Student: The target is a YdhG-like domain-containing protein: MPAKTDQEPKAKPKKPSDAEQVASYMEQLQHPLKAEIEVVRNIIKNTNPAIKERIKWNAPSYYTSADLLTFNHRLQTKVHLIFHHIAIVQIASDLLEGDYKDRRMMYFTDMADVEAKKEVLEGILSEYVGLVG

The starting nanobody is: EVQLVESGGGLVQPGGSLRLSCAASGFIFLAFIMSWVRQAPGKGLEWVATIGNSGKRTDYVDSVQGRFTISRDNAKKSLYLQMNSLRAEDTAVYYCARAINLGRRWRLGFAKRGQGTLVTVSS

Predicted structure:
């Protein structure tokens, strides 16, 4: 019987970082409002340095010590954010929709709507991060 | 800490006018729907008016509709209530409040209020 040769295990590919996973996800995203989604992503990331971004629930998702909000890209006619930490119910805003006990929604219809809502979104995010800790 | 400081109350004759002010600090004012609520002597709190974040949407209790105007200045972090055609029934302590986000029921609740400012409408 021929002797077995020792083989070193093949190196496994490095696990992509969260940033790399988000970049890959966005590159592959087919959504009519992709340009608007990119702008909203930048607003969220620039609002507070404590906010981190990853892919969770098959979408860009934002967290600090807890999960905060996530895109819902299945809706094709609007940009759709879901705020899913209970602290969101302490923030009463015209731009937050839904009457769930523990989550709220925000929508954007086009780039002009993103620009019109930017300042209020930044205010909501700043307060929300402060409430979550 | 969250602070809401009301001012502008006083004694006024029926048919008169007053303008109430509320200075807000310790929170992101622009992020919140704001309300005025009042408490008449011996009565519970009554919702008076609510204003949306940008100042464009307003709502009023029926008894003040057409006489009171709620407004806000987001740069100054201030909330206002212009009260015209005042009646004896408007006598109350007026409070500035942050609304509670209960979906479509946000005008029925509030999370925080100030110390209040007394309005007395009397001959």
């Amino acid at each position: 019987m021929p002797a077995k040769t020792d083989q070193e295990p093949k190196a496994k590919p490095k696990k992509p970082s969260d940033a790399e996973q988000v970049a890959s996800y966005m590159e592959q995203l087919q959504h009519p409002l992709k340009a608007e989604i990119e702008v909203v992503r930048n607003i969220i990331k620039n609002t507070n340095p404590a906010i981190k971004e990853r892919i969770k629930w098959n979408a860009p998702s934002y967290y600090t010590s807890a999960d905060l909000l996530t895109f819902n890209h299945r809706l094709q006619t609007k940009v759709h954010l879901i705020f899913h930490h209970i602290a969101i119910v302490q923030i009463a805003s015209d731009l937050l929709e839904g009457d769930y006990k523990d989550r709220r929604m925000m929508y954007f219809t086009d780039m002009a709507d993103v620009e019109a809502k930017k300042e209020v979104l930044e205010g909501i995010l700043s307060e929300y991060v402060g409430l979550v800790g | 800490e969250v602070q809401l400081v009301e001012s502008g109350g006083g004694l006024v004759q029926p048919g008169g006018s007053l303008r109430l002010s509320c200075a807000a600090s310790g929170f992101i004012f622009l992020a919140f729907i704001m309300s005025w609520v009042r408490q008449a002597p011996g009565k519970g709190l009554e919702w008076v008016a609510t204003i949306g974040n940008s100042g464009k949407r307003t709502d009023y209790v029926d008894s003040v509709q057409g006489r009171f105007t709620i407004s806000r200045d987001n740069a100054k972090k201030s909330l206002y209530l212009q009260m015209n055609s005042l009646r004896a029934e408007d006598t109350a302590v007026y409070y500035c409040a942050r609304a509670i986000n209960l979906g479509r029921r946000w005008r029925l609740g509030f999370a925080k209020r100030g110390q209040g400012t007394l309005v007395t409408v009397s001959s």

Tutor: All structures and binding changes discussed here are computed predictions, not measurements.

Student: What is your verdict on the binder mutation A31N: a help, a hindrance, or neither?

Tutor: A large predicted hindrance. In CDR1, A31 rests against the target's helix residue I124, and with asparagine no reliable pose emerges. That hydrophobic spot probably suits a small, nonpolar side chain. The starting design remains our reference.

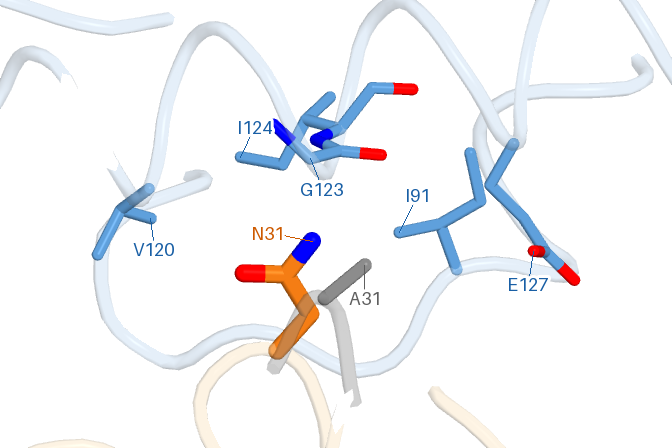
A31N, with the old side chain gray, the new one orange, and target residues including I124 blue. In every panel, a dashed line is a polar contact in that particular model; the text goes by what most predictions agree on, which may be fewer bonds.

Student: Do A31K, G52S, R57H and G103N together favour or disfavour binding?

Tutor: They strongly disfavour predicted binding, leaving no convincing pose. Binder G52 and R57 only graze target D94, and G103 grazes target G98 and D99. Lysine may crowd target I124, but the four effects cannot be separated.

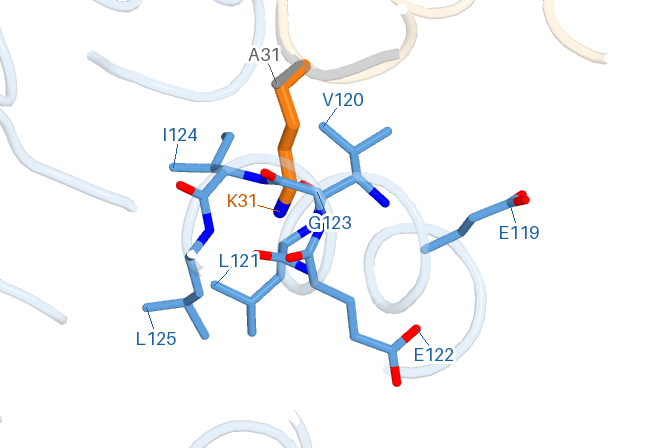
A31K laid onto the reference pose, near target V120, G123 and I124.

Student: Should F27Y go forward?

Tutor: It is optional; predicted binding seems unaffected. Either ring merely brushes target E127, and the reference keeps F27.

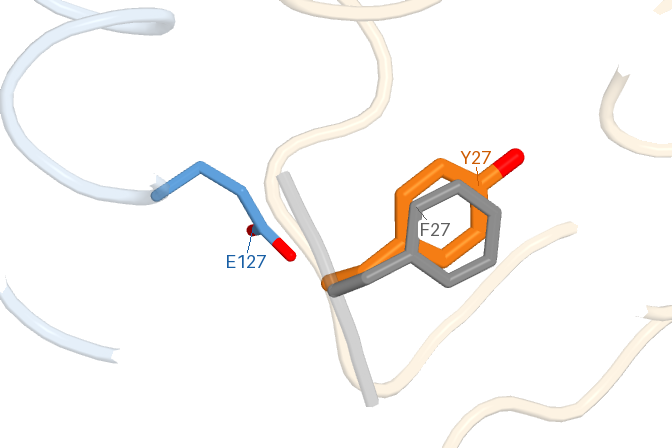
F27Y beside target E127.

Student: Up, down, or flat: binding after F32W?

Tutor: Down, in the prediction. Binder F32 lies against target I91 and E127, whereas the variant has no dependable pose. Tryptophan's double ring may be too bulky there.

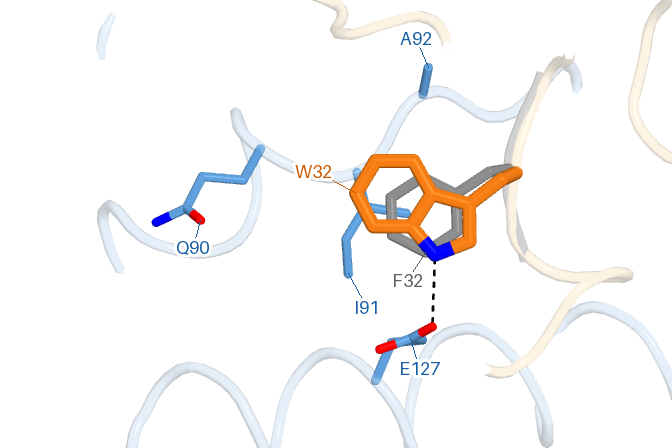
F32W near target I91 and E127.

Student: Does N53R make a better or a worse binder?

Tutor: A far worse one is predicted, with no trustworthy pose. In CDR2, N53 hydrogen-bonds to target S93 and the D94 backbone, while touching S93 and V120. Arginine is probably too long to reproduce that close polar fit.

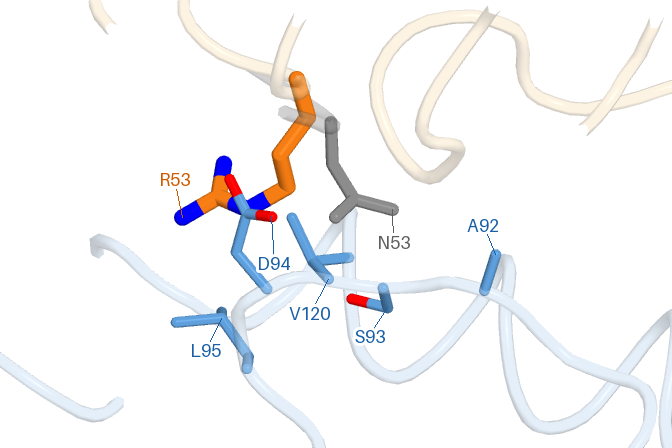
N53R near target S93, D94 and V120.

Student: Is F32V a help, a hindrance, or neither?

Tutor: A predicted hindrance, and the binder's placement becomes uncertain. Valine is hydrophobic, but probably too short to span target I91 and E127 as the ring does.

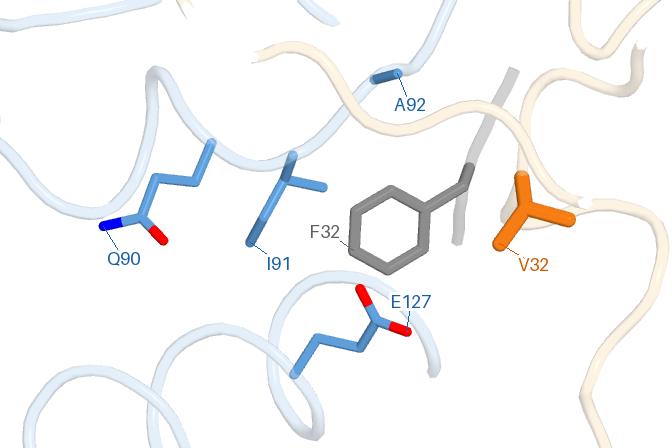
F32V near target I91 and E127.

Student: Comment on whether R98T favours binding.

Tutor: It disfavours modelled binding. Binder R98 in CDR3 skims target E127, while threonine makes no lasting contact. Hydrogen bonds appear from binder N101 to the target backbone at S93 and L96, and between the backbones of binder G103 and target G98. Those gains do not explain the decline; lost attraction to the acidic E127 might.

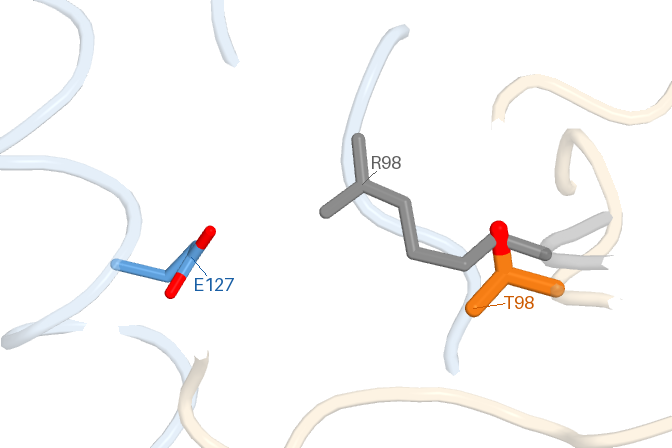
R98T beside target E127.

Student: Should G52K, A99L, L102Y and R104L go forward together?

Tutor: No; they are predicted to undermine binding. Binder G52, A99 and R104 lightly touch target D94, A92 and D99 respectively, and L102 has no regular partner. The variant cannot be placed reliably, and the cause is unclear.

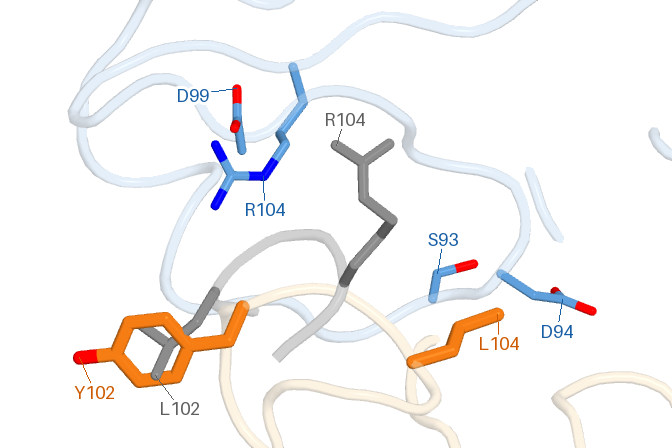
Binder L102Y and R104L, with target S93, D94, D99 and R104.

Student: Up, down, or flat after F32N, I33H, A99F and G103S?

Tutor: Far down, by prediction, with no settled pose. Binder I33 lies along the target loop from A92 to D94, sharing a backbone hydrogen bond with A92. Changing it while removing the F32 ring plausibly matters more than changing the marginal A99 and G103, though this round isolates none of them.

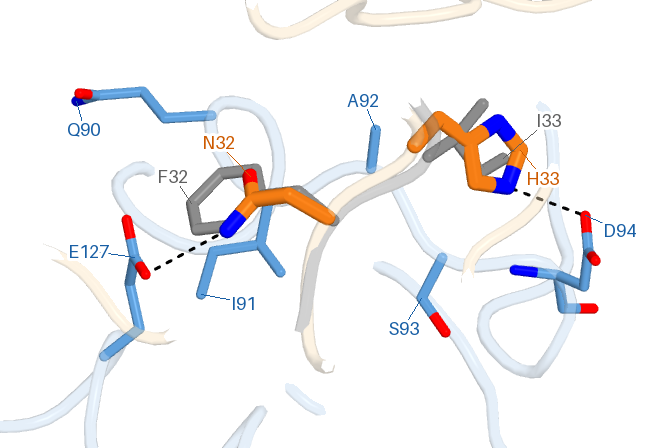
I33H and F32N near target I91, A92, S93, D94 and E127.

Student: Would F32K give a better or a worse binder?

Tutor: A much worse one, as modelled. Lysine could in principle pair with target E127, yet no credible pose results. Charge seems a poor substitute for a ring against target I91.

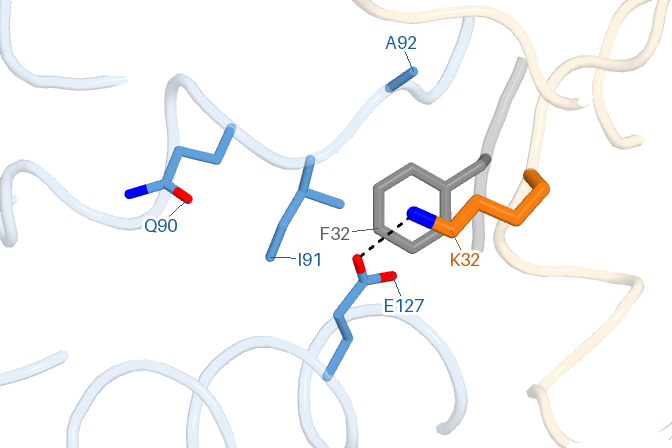
F32K near target I91 and E127.

Student: What is your verdict on A99F alone?

Tutor: A predicted help, so it joins the reference. Both alanine and phenylalanine only graze target A92, so the contacts at this position leave the gain unexplained. The same mutation appears in a losing combination above, which shows how a group can mask a useful member.

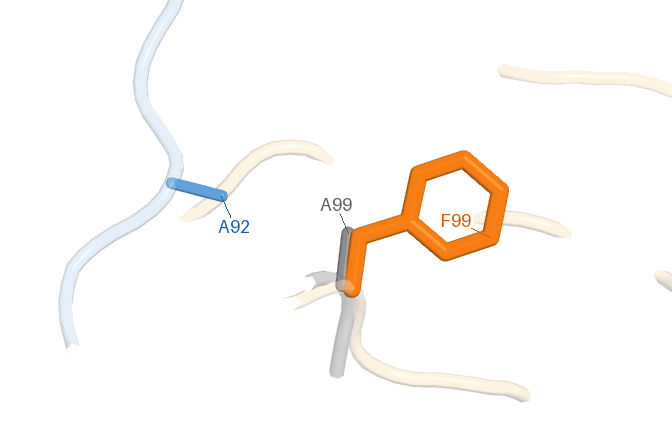
A99F beside target A92.

Student: Does R105L favour or disfavour binding?

Tutor: Neither, in the prediction. Neither side chain engages the target consistently, and the reference keeps R105.

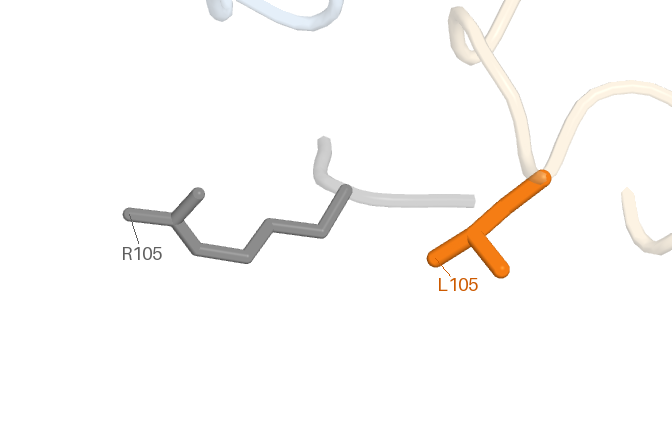
R105L, with the old binder laid onto the new pose and no target residue close enough to draw.

Student: Should I33M, I100L, G103N and R105A be adopted?

Tutor: No; they seem to undermine computed binding severely. Binder M33 keeps isoleucine's contacts, N103 still brushes target D99 and R104, and position 105 stays unengaged. L100 loses faint contacts with target V89, Q90 and A92, and binder N101 no longer rests on target R104. These modest losses hardly explain so large a fall.

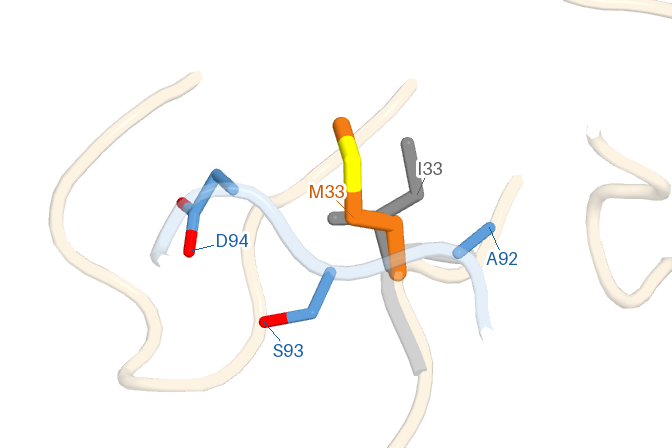
I33M beside target A92, S93 and D94.

Student: Up, down, or flat with I28T, F32Y, I33A and T58I?

Tutor: Sharply down, as predicted, with no reliable pose. Binder I28 nestles against target helix residues G123, S126 and E127, and its backbone hydrogen-bonds to E127; T58 has no stable contact. Shrinking both I28 and I33 may strip away packing, but no single mutation can be blamed.

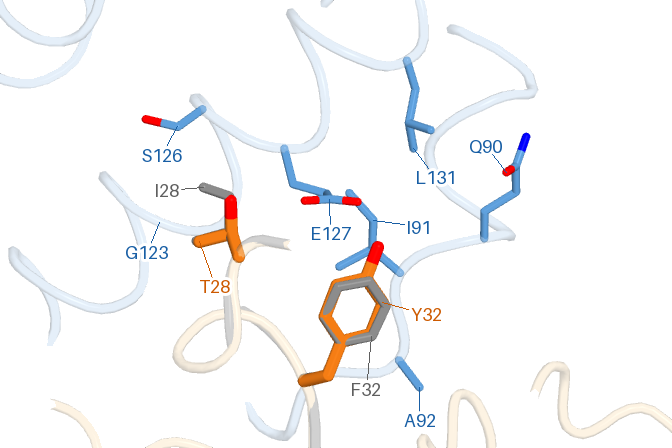
I28T and F32Y laid onto the reference pose, near target I91, G123, S126 and E127.

Student: Do L30V, I33Y, F99I and L102Q make a better or a worse binder?

Tutor: A worse one is expected, and the pose shifts. Binder V30 keeps target E119 but loses V120, Y33 adds a hydrogen bond to target D94, I99 still grazes target A92, and Q102 loses a light touch on target R104.

Elsewhere, binder I28 trades target E127 for E119 and E122, while A31 leaves target I124 and gains a backbone hydrogen bond to S93. The new bonds apparently cannot make up for the disturbed fit on the helix.

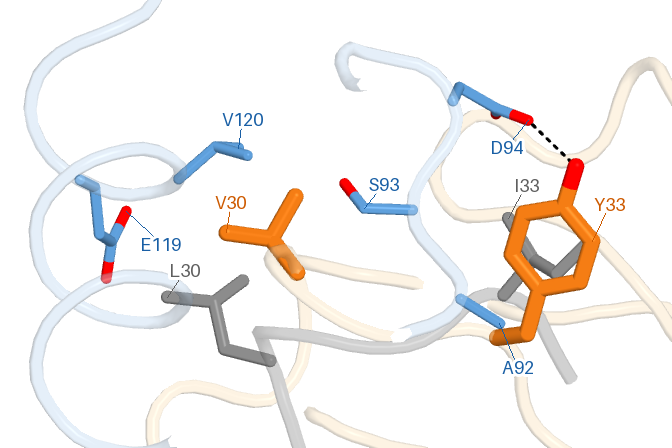
I33Y and L30V near target A92, D94, E119 and V120.

Student: Is F32Y alone a help, a hindrance, or neither?

Tutor: A predicted help, and it enters the reference alongside F99. Tyrosine preserves the ring's packing against target I91 and E127 and adds a hydrogen bond to E127, which binder A31 now also contacts. The gain plausibly comes from offering the carboxylate a hydroxyl without giving up the ring.

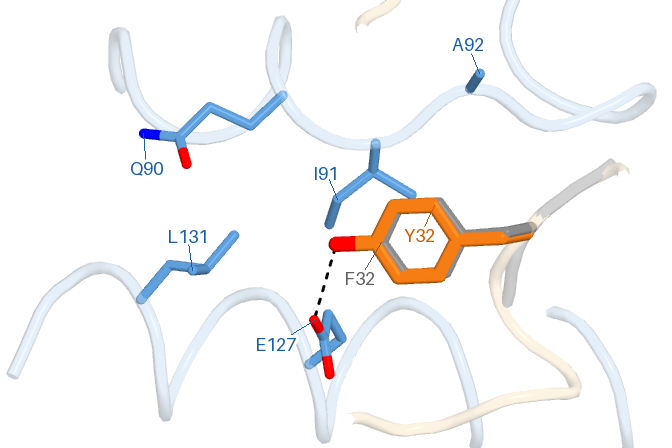
F32Y near target I91, E127 and L131.

Student: Comment on whether I28V, S54D, F99A and W106F together favour binding.

Tutor: They favour predicted binding and give the new reference. Binder V28 retains isoleucine's helix contacts, and F106 settles against target A92, where tryptophan has no consistent contact. Position 99 returns to alanine, still grazing target A92 but no longer Q90. Binder D54 replaces an unengaged serine and puts a like charge near target D94, normally a liability. The F106 packing may drive the gain, but this round cannot establish that.

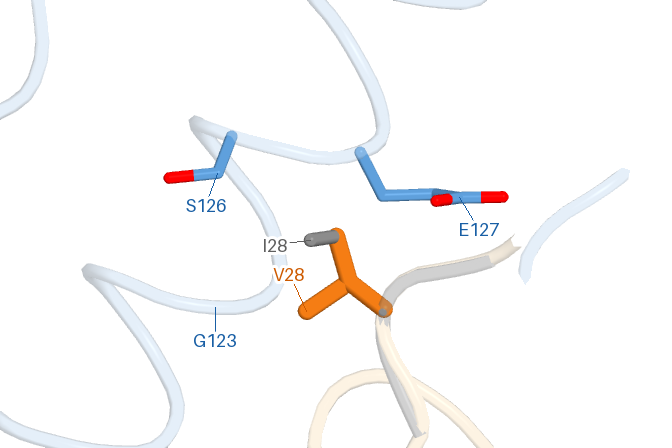
I28V beside target G123, S126 and E127.

Student: Which design ranks best overall?

Tutor: That last reference, which differs from the start by I28V, F32Y, S54D and W106F. It is predicted to bind far better than the start, with a confidently modelled interface. Its sequence is: EVQLVESGGGLVQPGGSLRLSCAASGFVFLAYIMSWVRQAPGKGLEWVATIGNDGKRTDYVDSVQGRFTISRDNAKKSLYLQMNSLRAEDTAVYYCARAINLGRRFRLGFAKRGQGTLVTVSS

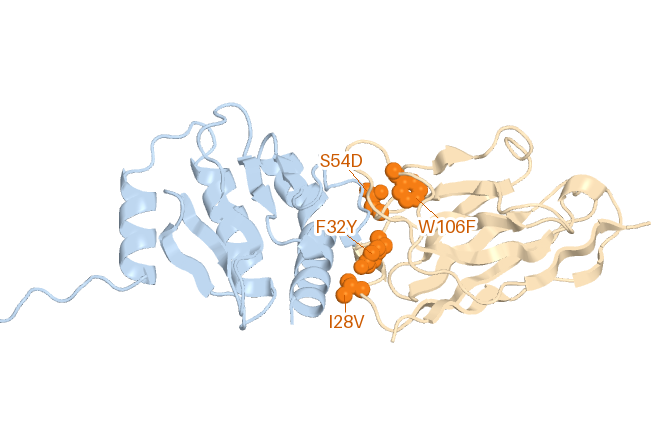
The final complex, with the target pale blue, the binder pale orange, and side chains that differ from the start as orange spheres.

Student: What does this target want from a binder?

Tutor: The predictions favour a CDR1 that fits both the target helix from E119 to E127 and the loop from I91 to D94. On the helix, that means valine or isoleucine at binder position 28, leucine at 30 and a small alanine at 31. Position 32 does best with a single aromatic ring, especially tyrosine, which hydrogen-bonds to target E127.

Along the loop, binder I33 supplies packing and a backbone hydrogen bond, and N53 a short polar side chain. In the best design, binder N101 and F106 also lie against target A92, and R57 forms a salt bridge with target D94, though their separate contributions are untested.

The predictions argue against asparagine at binder position 31, tryptophan, valine or lysine at 32, arginine at 53 and threonine at 98. They favour an added hydrogen bond when the existing contacts survive alongside it.